Interviewer: We start from an antibody Fv, a paired VH and VL, aimed at a DUF3303 domain-containing protein from Hyphomicrobiales. Residues are numbered sequentially along each chain.
Target: MRMMLKARFPMEPANRAIEAGRFGRIIEATIERLEPEATYFFTERGCRAALFIFDLTDQADIPIFAEPLFSELDAELEVQPVMNAEDLTKGLDAAFTS
Starting design, VH then VL: VH: EVKLHQSGAELVNPGASVKISCKAPGYNNPFIIMEWVKQRPGHGLEWIGEIFVKNGKTNYNEKFKDKATFTADTSSNTAYMQLSSLTSDDSAVYYCAKAAAQYWGQGTTVTVSS VL: DIELTQSPSSMYASLGERVTITCKASQDIRKSVNWFQQKPGKSPKTLIYHAGYLMDGVPSRFSGSGSGQDYSLIISSLEFEDMGIYYCLQLYDEPPTFGGGTKLELK

Folding the sequences together gives this model.
């Protein structure tokens, strides 16, 4: 299932992680685990943020990728299903045929 | 599954240089960070430093900043470590690792003749 | 640098025995610790990341726990293939540092 993980990194924990050299390693490990189709970095409410679009096959994997972000970066996470244009078209076609 | 492949064993003379390679799979990750680790009997393991393969940014353990030099080839996802001015203290097994040391290469043995 | 003190430095254990290996950090490392196994003549194999999460393909008899400065690797029932040296590694602060290792041998 196509999913979005959006992470907002509070300023002070992120600054400490960058200074300690662990921020990049945590992001690399997250990308390696999720194998996202798209990855973006931006700012949100004055803090660093990242967005990953990925495929989730087992909901039990959510704690596995989320916990390092929570405990090491104090990250604020949003995890939810998303659609690309093809997914939306498919869903609308199915809704109107029934 | 990440498989890291390192170059073969090296037998070298004191004062020479050696260059070790580590190739990551072709997975598209904008944050490929290759780490390098030294292992000697009786001295444990020591982190040498890291290179961001995609942009060449390096970060060295201060202990090794005058010994090791990292480079990378982004097209082949290959990181290199050059060790200079070799002495017997540089005889060790050298590993590459990535993704916060979750995946390790097979090791490269460097032997500096006495 | 953050020091990691592993205990014991070596031990003998019997097949089926529960084995506990400890790693004490010189400061709080907030679960930013990996455990890896190294068999003679082989490369390291990471078993546990972030104090308690198993890498893919690692048998469920391995587990990790801990917080703050105190961490443990547990083998619930020792198998013959579990012989080797076990290391902890902290990734909380640079430079990353390693424990001194724990050599595990069969009685």
């Amino acid at each position: 299932m196509r999913m979005m993980l959006k992470a907002r990194f509070p300023m002070e924990p992120a600054n400490r992680a960058i200074e300690a050299g662990r921020f990049g390693r945590i992001i690399e490990a997250t990308i390696e685990r999720l194998e996202p189709e798209a990855t973006y970095f931006f700012t949100e409410r004055g803090c660093r943020a990242a967005l990953f679009i990925f495929d989730l096959t087992d909901q039990a994997d959510i704690p596995i990728f989320a916990e390092p972000l929570f405990s090491e970066l104090d990250a604020e996470l949003e995890v939810q299903p998303v659609m690309n244009a093809e997914d939306l078209t498919k869903g609308l076609d199915a809704a109107f045929t029934s | 599954e990440v498989k890291l492949h390192q170059s073969g064993a090296e037998l070298v003379n004191p004062g020479a240089s050696v260059k070790i390679s580590c190739k990551a799979p072709g997975y598209n990750n904008p944050f490929i960070i290759m780490e390098w680790v030294k292992q000697r009997p009786g001295h444990g393991l020591e982190w040498i430093g890291e290179i961001f393969v995609k942009n060449g940014k390096t970060n060295y353990n201060e202990k090794f900043k005058d010994k090791a030099t990292f480079t990378a080839d982004t097209s082949s996802n290959t990181a290199y470590m050059q060790l200079s001015s070799l002495t017997s203290d540089d005889s060790a097994v050298y590993y590459c690792a990535k993704a916060a040391a979750q995946y390790w290469g097979q090791g490269t043995t460097v032997t500096v003749s006495s | 640098d953050i020091e990691l003190t592993q205990s014991p430095s070596s031990m003998y254990a019997s097949l089926g025995e529960r084995v506990t290996i400890t790693c004490k950090a010189s400061q709080d490392i907030r679960k930013s610790v990996n455990w890896f196994q190294q068999k003679p003549g082989k490369s390291p194999k990471t078993l546990i990341y972030h104090a308690g999460y198993l890498m893919d393909g690692v048998p469920s008899r391995f587990s990790g726990s801990g917080s703050g400065q105190d961490y443990s690797l547990i083998i619930s029932s020792l198998e013959f293939e579990d012989m080797g040296i076990y290391y902890c590694l902290q990734l909380y602060d640079e430079p990353p540092t390693f424990g001194g290792g724990t050599k595990l041998e069969l009685k």
How does it sit?

Designer: Both chains share a largely helical, highly charged surface. VH covers the helix from Gly24 to Arg33: Phe31 and Ile33 lie against it, Lys98 pairs with target Glu28 and Glu32, and Glu35 and Glu50 pair with target Arg25. VL reaches Ala20 to Arg25 through Tyr92 and Glu94, and Ile64 to Asp74 through Arg30, Ser32, His50 and Tyr53. Everything here, structures and binding outcomes alike, is estimated by computation from predicted interfaces; nothing has been measured.

Interviewer: Take L91I in VL, in CDR-L3. Indicate whether it raises, lowers, or preserves binding to the target.

Designer: It lowers it, by prediction, so the starting design remains the current lead. Leu91 only grazes target Arg22 and Arg25, and Ile91 does the same. Nearby Glu94 even gains packing on Arg25. The contacts don't explain the loss; the changed side-chain shape may matter, but that is a guess.

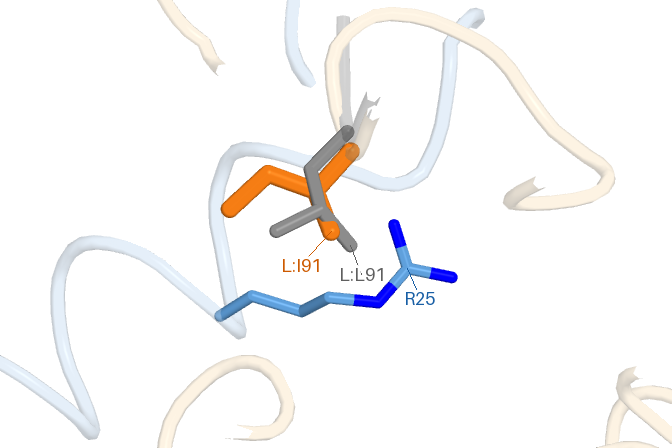
VL L91I beside target Arg25, with the old side chain in gray, the new one in orange and the target in blue. Here and below, any dashes link polar atoms that lie close in one sampled model; the discussion ignores those that don't recur across predictions.

Interviewer: Same position, L91Y. Is that variant better, worse, or the same as the current lead for binding the target?

Designer: About the same, according to the predictions, so the lead doesn't change. Tyr91 hydrogen-bonds to and packs against target Glu72, which Leu91 doesn't reach. But Ser32 loses its own hydrogen bond to Glu72, and Arg30 loses one to the backbone of Ser71. The new contacts probably just replace old ones.

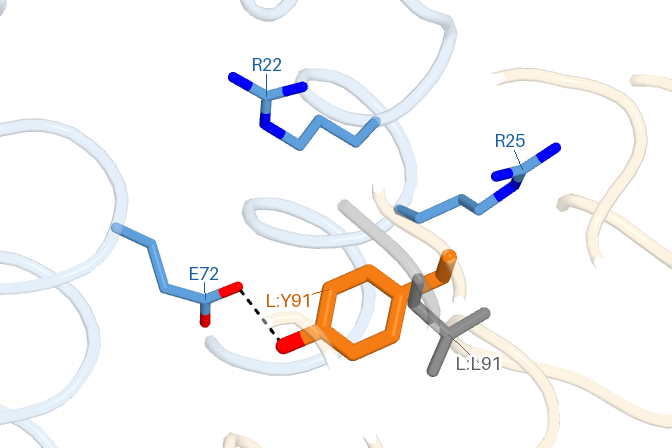
VL L91Y with target Arg22, Arg25 and Glu72.

Interviewer: Next to it in CDR-L3 is Tyr92. Would swapping the current lead for the Y92F variant improve our hit against the target?

Designer: No, it's predicted to be a lateral change, and the lead stays. Position 92 packs on target Arg22 and hydrogen-bonds to it through its own backbone. Phe92 keeps both. The mutation removes only a hydroxyl, which makes no target contact in the lead, so the ring is likely what counts.

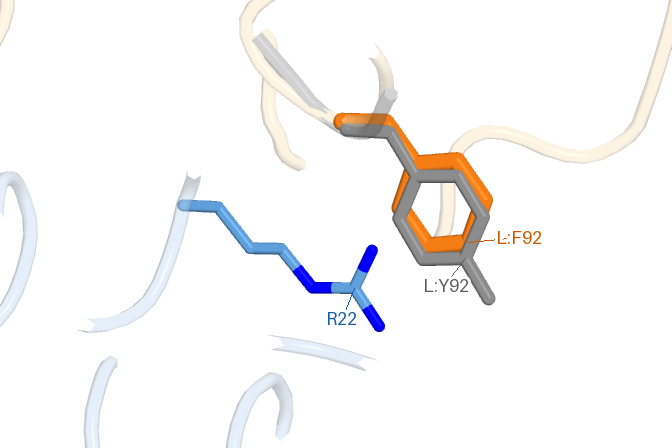
VL Y92F with target Arg22.

Interviewer: Now a double: P30L in VH's CDR-H1 with Y92D in VL. Is this bad news for the binding?

Designer: Yes, very bad news in the predictions; the pair falls far behind and is dropped. In the lead, Pro30 just brushes target Ile31, while Tyr92 holds Arg22. With both mutations, the model no longer places either residue reliably, so there are no new contacts to interpret. Asp92 gives up the aromatic ring, a plausible cause, but the two mutations can't be separated.

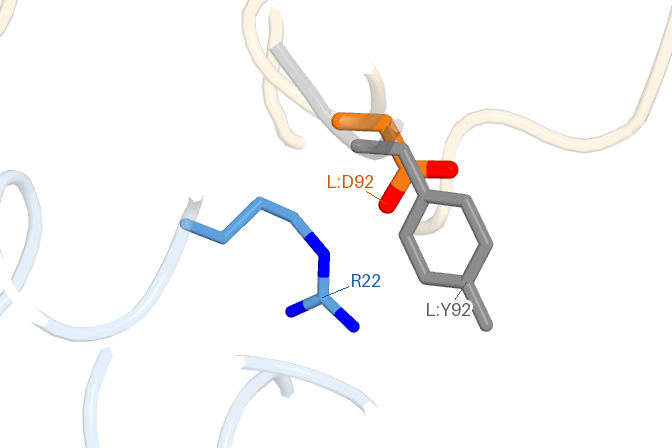
VL Y92D with target Arg22.

Interviewer: Back to CDR-H1, with I32L in VH. How would it change the interaction with the target?

Designer: It's expected to strengthen it by a large margin, and this variant becomes the current lead. Oddly, residue 32 itself hardly changes: Ile or Leu, it only skims target Glu28. The differences are around it. VH Lys3 now pairs with Glu32, Tyr27 packs on Ile31, and Asn29 hydrogen-bonds to the backbone of Glu28. In exchange, Lys98 loses its salt bridge to Glu28, and VL Ser32 its hydrogen bond to Glu72. Leu has the same size and greasiness as Ile but a different shape, so it may let the loop settle differently.

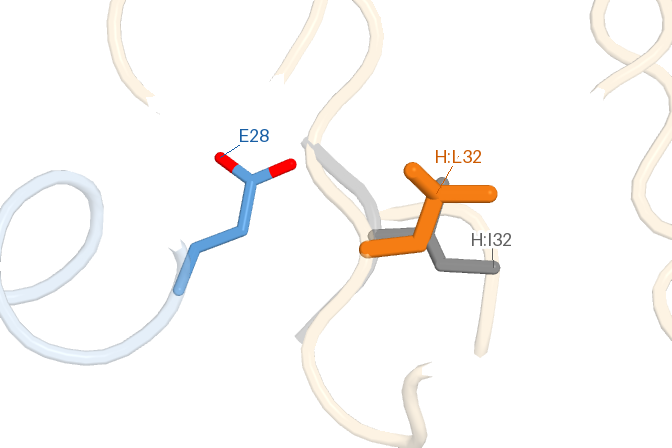
VH I32L with target Glu28.

Interviewer: On that lead, Y27V and Q102D, both in VH. What's the effect on binding to the target?

Designer: Negative, and strongly so in the predictions, so the I32L lead stands. Tyr27 packs on target Ile31 and Glu35 and hydrogen-bonds to the backbone of Pro36; Val27 touches nothing steadily. In CDR-H3, Gln102 lies near Ala29, whereas Asp102 puts a negative charge close to target Glu32. Lost contact and like-charge repulsion could each contribute, but the pair doesn't tell us how much.

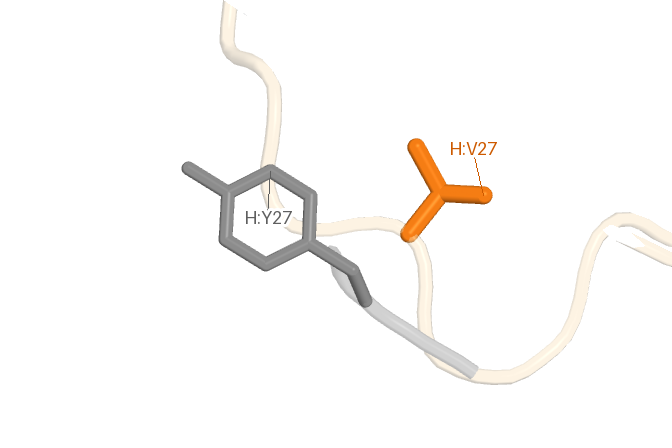
VH Y27V, with the old binder laid onto the new pose; no target residue is close enough to be drawn.

Interviewer: In CDR-L1 of VL there's K31Y. Indicate whether it raises, lowers, or preserves binding to the target.

Designer: It's predicted to preserve it, so the lead is unchanged. Neither Lys31 nor Tyr31 makes a steady contact with the target. Ser32 next door regains its hydrogen bond to Glu72, with no clear benefit. Position 31 probably sits too far out to matter much by itself.

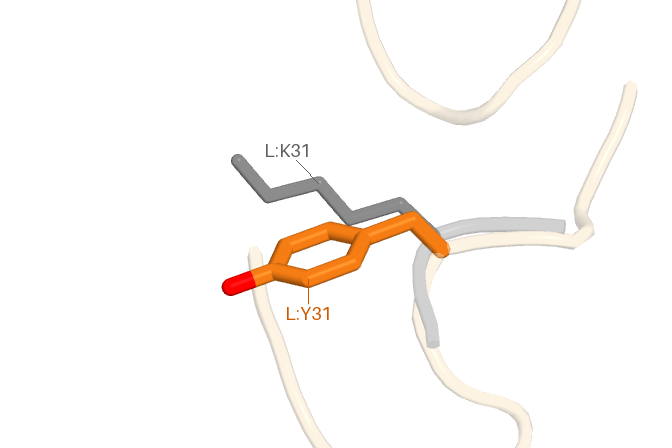
VL K31Y, with no target residue close enough to be drawn.

Interviewer: Then A99L in CDR-H3 of VH. Is this variant better, worse, or the same as the current lead for binding the target?

Designer: Far worse, as modelled, and it's set aside. Ala99 packs on target Ala29 and Glu32, and its backbone hydrogen-bonds to Glu28. Leu99 touches all three residues but loses that backbone bond, and Lys3 loses its salt bridge to Glu32. The likely reason is size: the larger side chain doesn't fit without disturbing its surroundings.

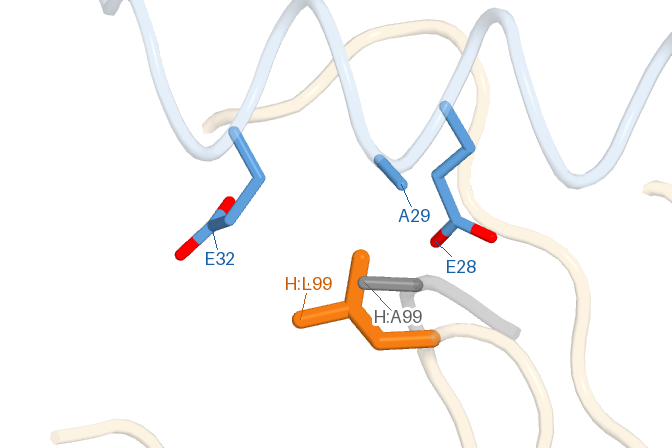
VH A99L with target Glu28, Ala29 and Glu32.

Interviewer: And a small residue there, A99S? Would swapping it in improve our hit against the target?

Designer: No, the predictions call it a setback, though a milder one than Leu, and the lead holds. Ser99 keeps the backbone hydrogen bond to Glu28 and the packing on Glu32, but loses Ala29. The Lys3 salt bridge goes too. A polar hydroxyl probably suits a spot facing an alanine less well than a plain methyl.

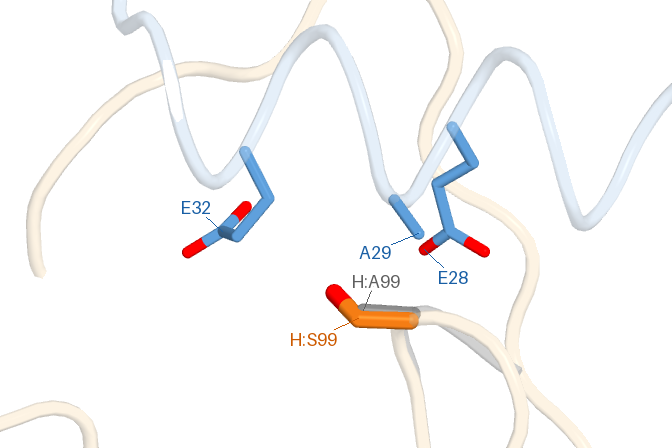
VH A99S with target Glu28, Ala29 and Glu32.

Interviewer: Another pair: I33V in VH and D93N in VL. Is it bad news for the binding?

Designer: Yes, it's predicted to bind worse, so neither mutation is kept. Ile33 packs on target Gly24, Arg25 and Glu28. Val33 keeps Glu28, including the backbone hydrogen bond, but loses the other two. In CDR-L3, Asp93 and Asn93 both make only slight contact around Ala20. The shorter Val is the more visible loss, though the pair leaves the cause open.

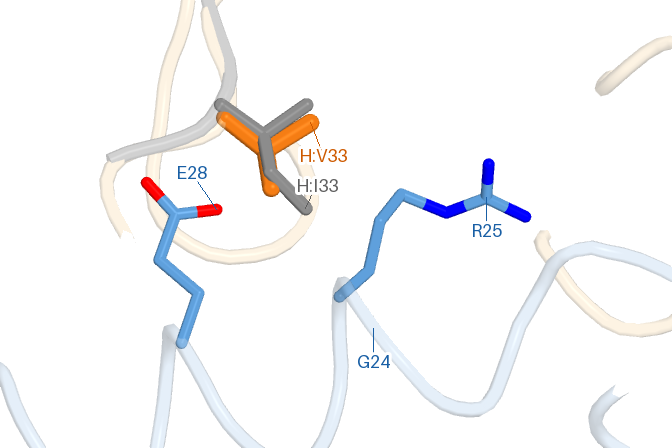
VH I33V with target Gly24, Arg25 and Glu28.

Interviewer: What about E35Y in VH? How would it change the interaction with the target?

Designer: It would weaken it, the predictions say, and the lead remains. In the current lead, Glu35 lies at the edge of contact with target Arg25. Tyr35 packs on Arg25 more fully, but Phe31 loses Gly24 and Ala99 loses Ala29. The swap also removes a negative charge near an arginine and adds bulk, and either could be the reason.

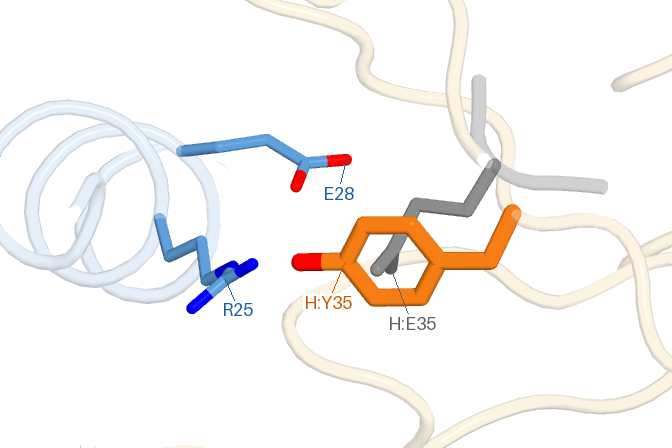
VH E35Y with target Arg25 and Glu28.

Interviewer: Next, Y103L in VH together with L91I in VL. What's the effect on binding to the target?

Designer: Negative, by prediction, and the lead is kept. Leu103 packs on target Glu32, which Tyr103 only grazes, while Ile91 touches Arg22 and Arg25 as lightly as Leu91 does. Lys3 loses its salt bridge to Glu32. L91I alone is also predicted to be worse on the starting design, so it may account for some of this; Y103L is never tested alone.

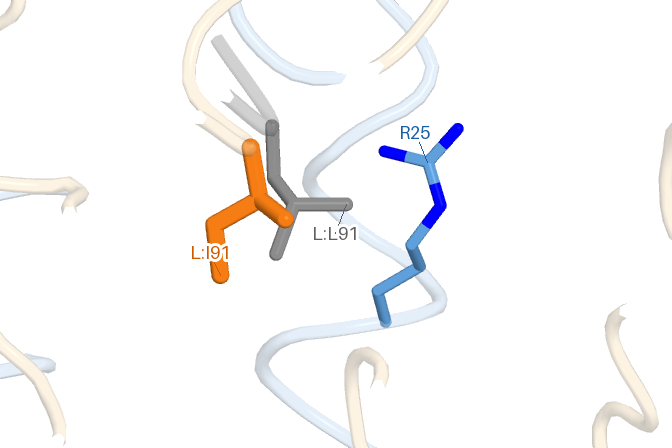
VL L91I, from the double variant, with target Arg25.

Interviewer: K31Y returns, now with Y92W, both in VL. Indicate whether the pair raises, lowers, or preserves binding to the target.

Designer: It's predicted to raise it, and this variant becomes the current lead. Trp92 keeps Tyr92's packing and backbone hydrogen bond on target Arg22 and extends onto Glu72. Tyr31 now skims Ser71 and Glu72, and Ser32 both hydrogen-bonds to and packs on Glu72. K31Y alone is predicted neutral on the same background, so the gain likely comes from the larger Trp ring or from the two acting together.

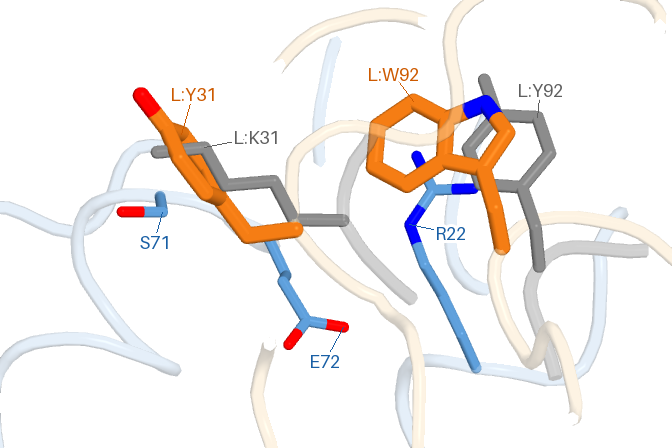
VL Y92W and K31Y with target Arg22, Ser71 and Glu72.

Interviewer: From there, H50K and W92E, again in VL. Is this variant better, worse, or the same as the current lead for binding the target?

Designer: Far worse in the predictions, so the lead stays. His50, in CDR-L2, packs on target Glu67, Pro68 and Glu72 and hydrogen-bonds to Glu72; Lys50 keeps only packing on Glu72. Glu92 does form a salt bridge with Arg22, but loses Trp92's reach to Glu72. Opposite charge apparently doesn't make up for the lost surface, though the two mutations can't be untangled.

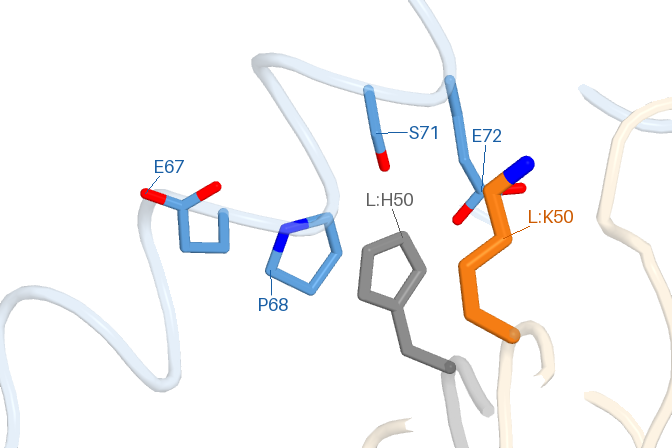
VL H50K with target Glu67, Pro68, Ser71 and Glu72.

Interviewer: And E94I with P96L, in CDR-L3 of VL. Would swapping them in improve our hit against the target?

Designer: No, it's predicted to be a lateral change, and the lead is kept. Glu94 packs on target Ala20 and shares a backbone-to-backbone hydrogen bond with it. Ile94 keeps the packing but not the bond. Residue 96 just touches Arg25 either way. Leu91 gains a backbone hydrogen bond to Arg25, which may offset the loss.

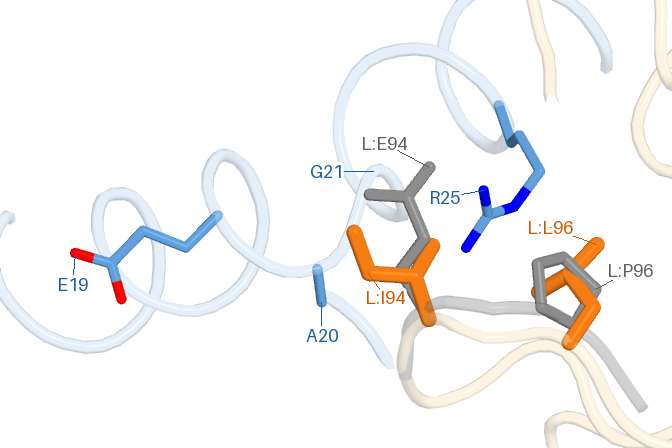
VL E94I and P96L with target Glu19, Ala20, Gly21 and Arg25.

Interviewer: So where does that leave us?

Designer: The overall best carries I32L in VH plus K31Y and Y92W in VL, and it's predicted to bind far better than the starting design.
Final design, VH then VL: VH: EVKLHQSGAELVNPGASVKISCKAPGYNNPFLIMEWVKQRPGHGLEWIGEIFVKNGKTNYNEKFKDKATFTADTSSNTAYMQLSSLTSDDSAVYYCAKAAAQYWGQGTTVTVSS VL: DIELTQSPSSMYASLGERVTITCKASQDIRYSVNWFQQKPGKSPKTLIYHAGYLMDGVPSRFSGSGSGQDYSLIISSLEFEDMGIYYCLQLWDEPPTFGGGTKLELK

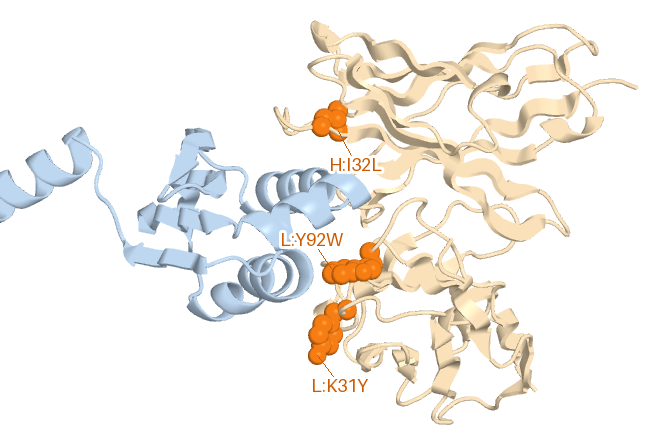
The whole final complex, with the target in pale blue, the binder in pale orange and the side chains that differ from the start as orange spheres.

Interviewer: What does this target want from a binder?

Designer: The predictions favor shape first, with charge in support. On VH, position 99 wants a small, nonpolar alanine: Ser is worse and Leu much worse. Position 32 favors Leu over Ile, for reasons the contacts don't show. Glu is preferred to Tyr at 35, near target Arg25. Tyr27 and Ile33 look worth keeping for their packing, but each is tested only within a pair.

On VL, position 92 wants a broad aromatic over target Arg22. Tyr and Phe are equivalent, Trp looks better alongside K31Y, and both pairs carrying an acid there do very poorly. Position 91 accepts Leu or Tyr, but not Ile. His50 fits well among Glu67, Pro68 and Glu72, though its replacement is also tested only in a pair. Positions 31, 94 and 96 seem tolerant.

Avoid bulk at VH 99, and be wary of new negative charge near target Glu32. And don't count on a salt bridge to replace lost packing.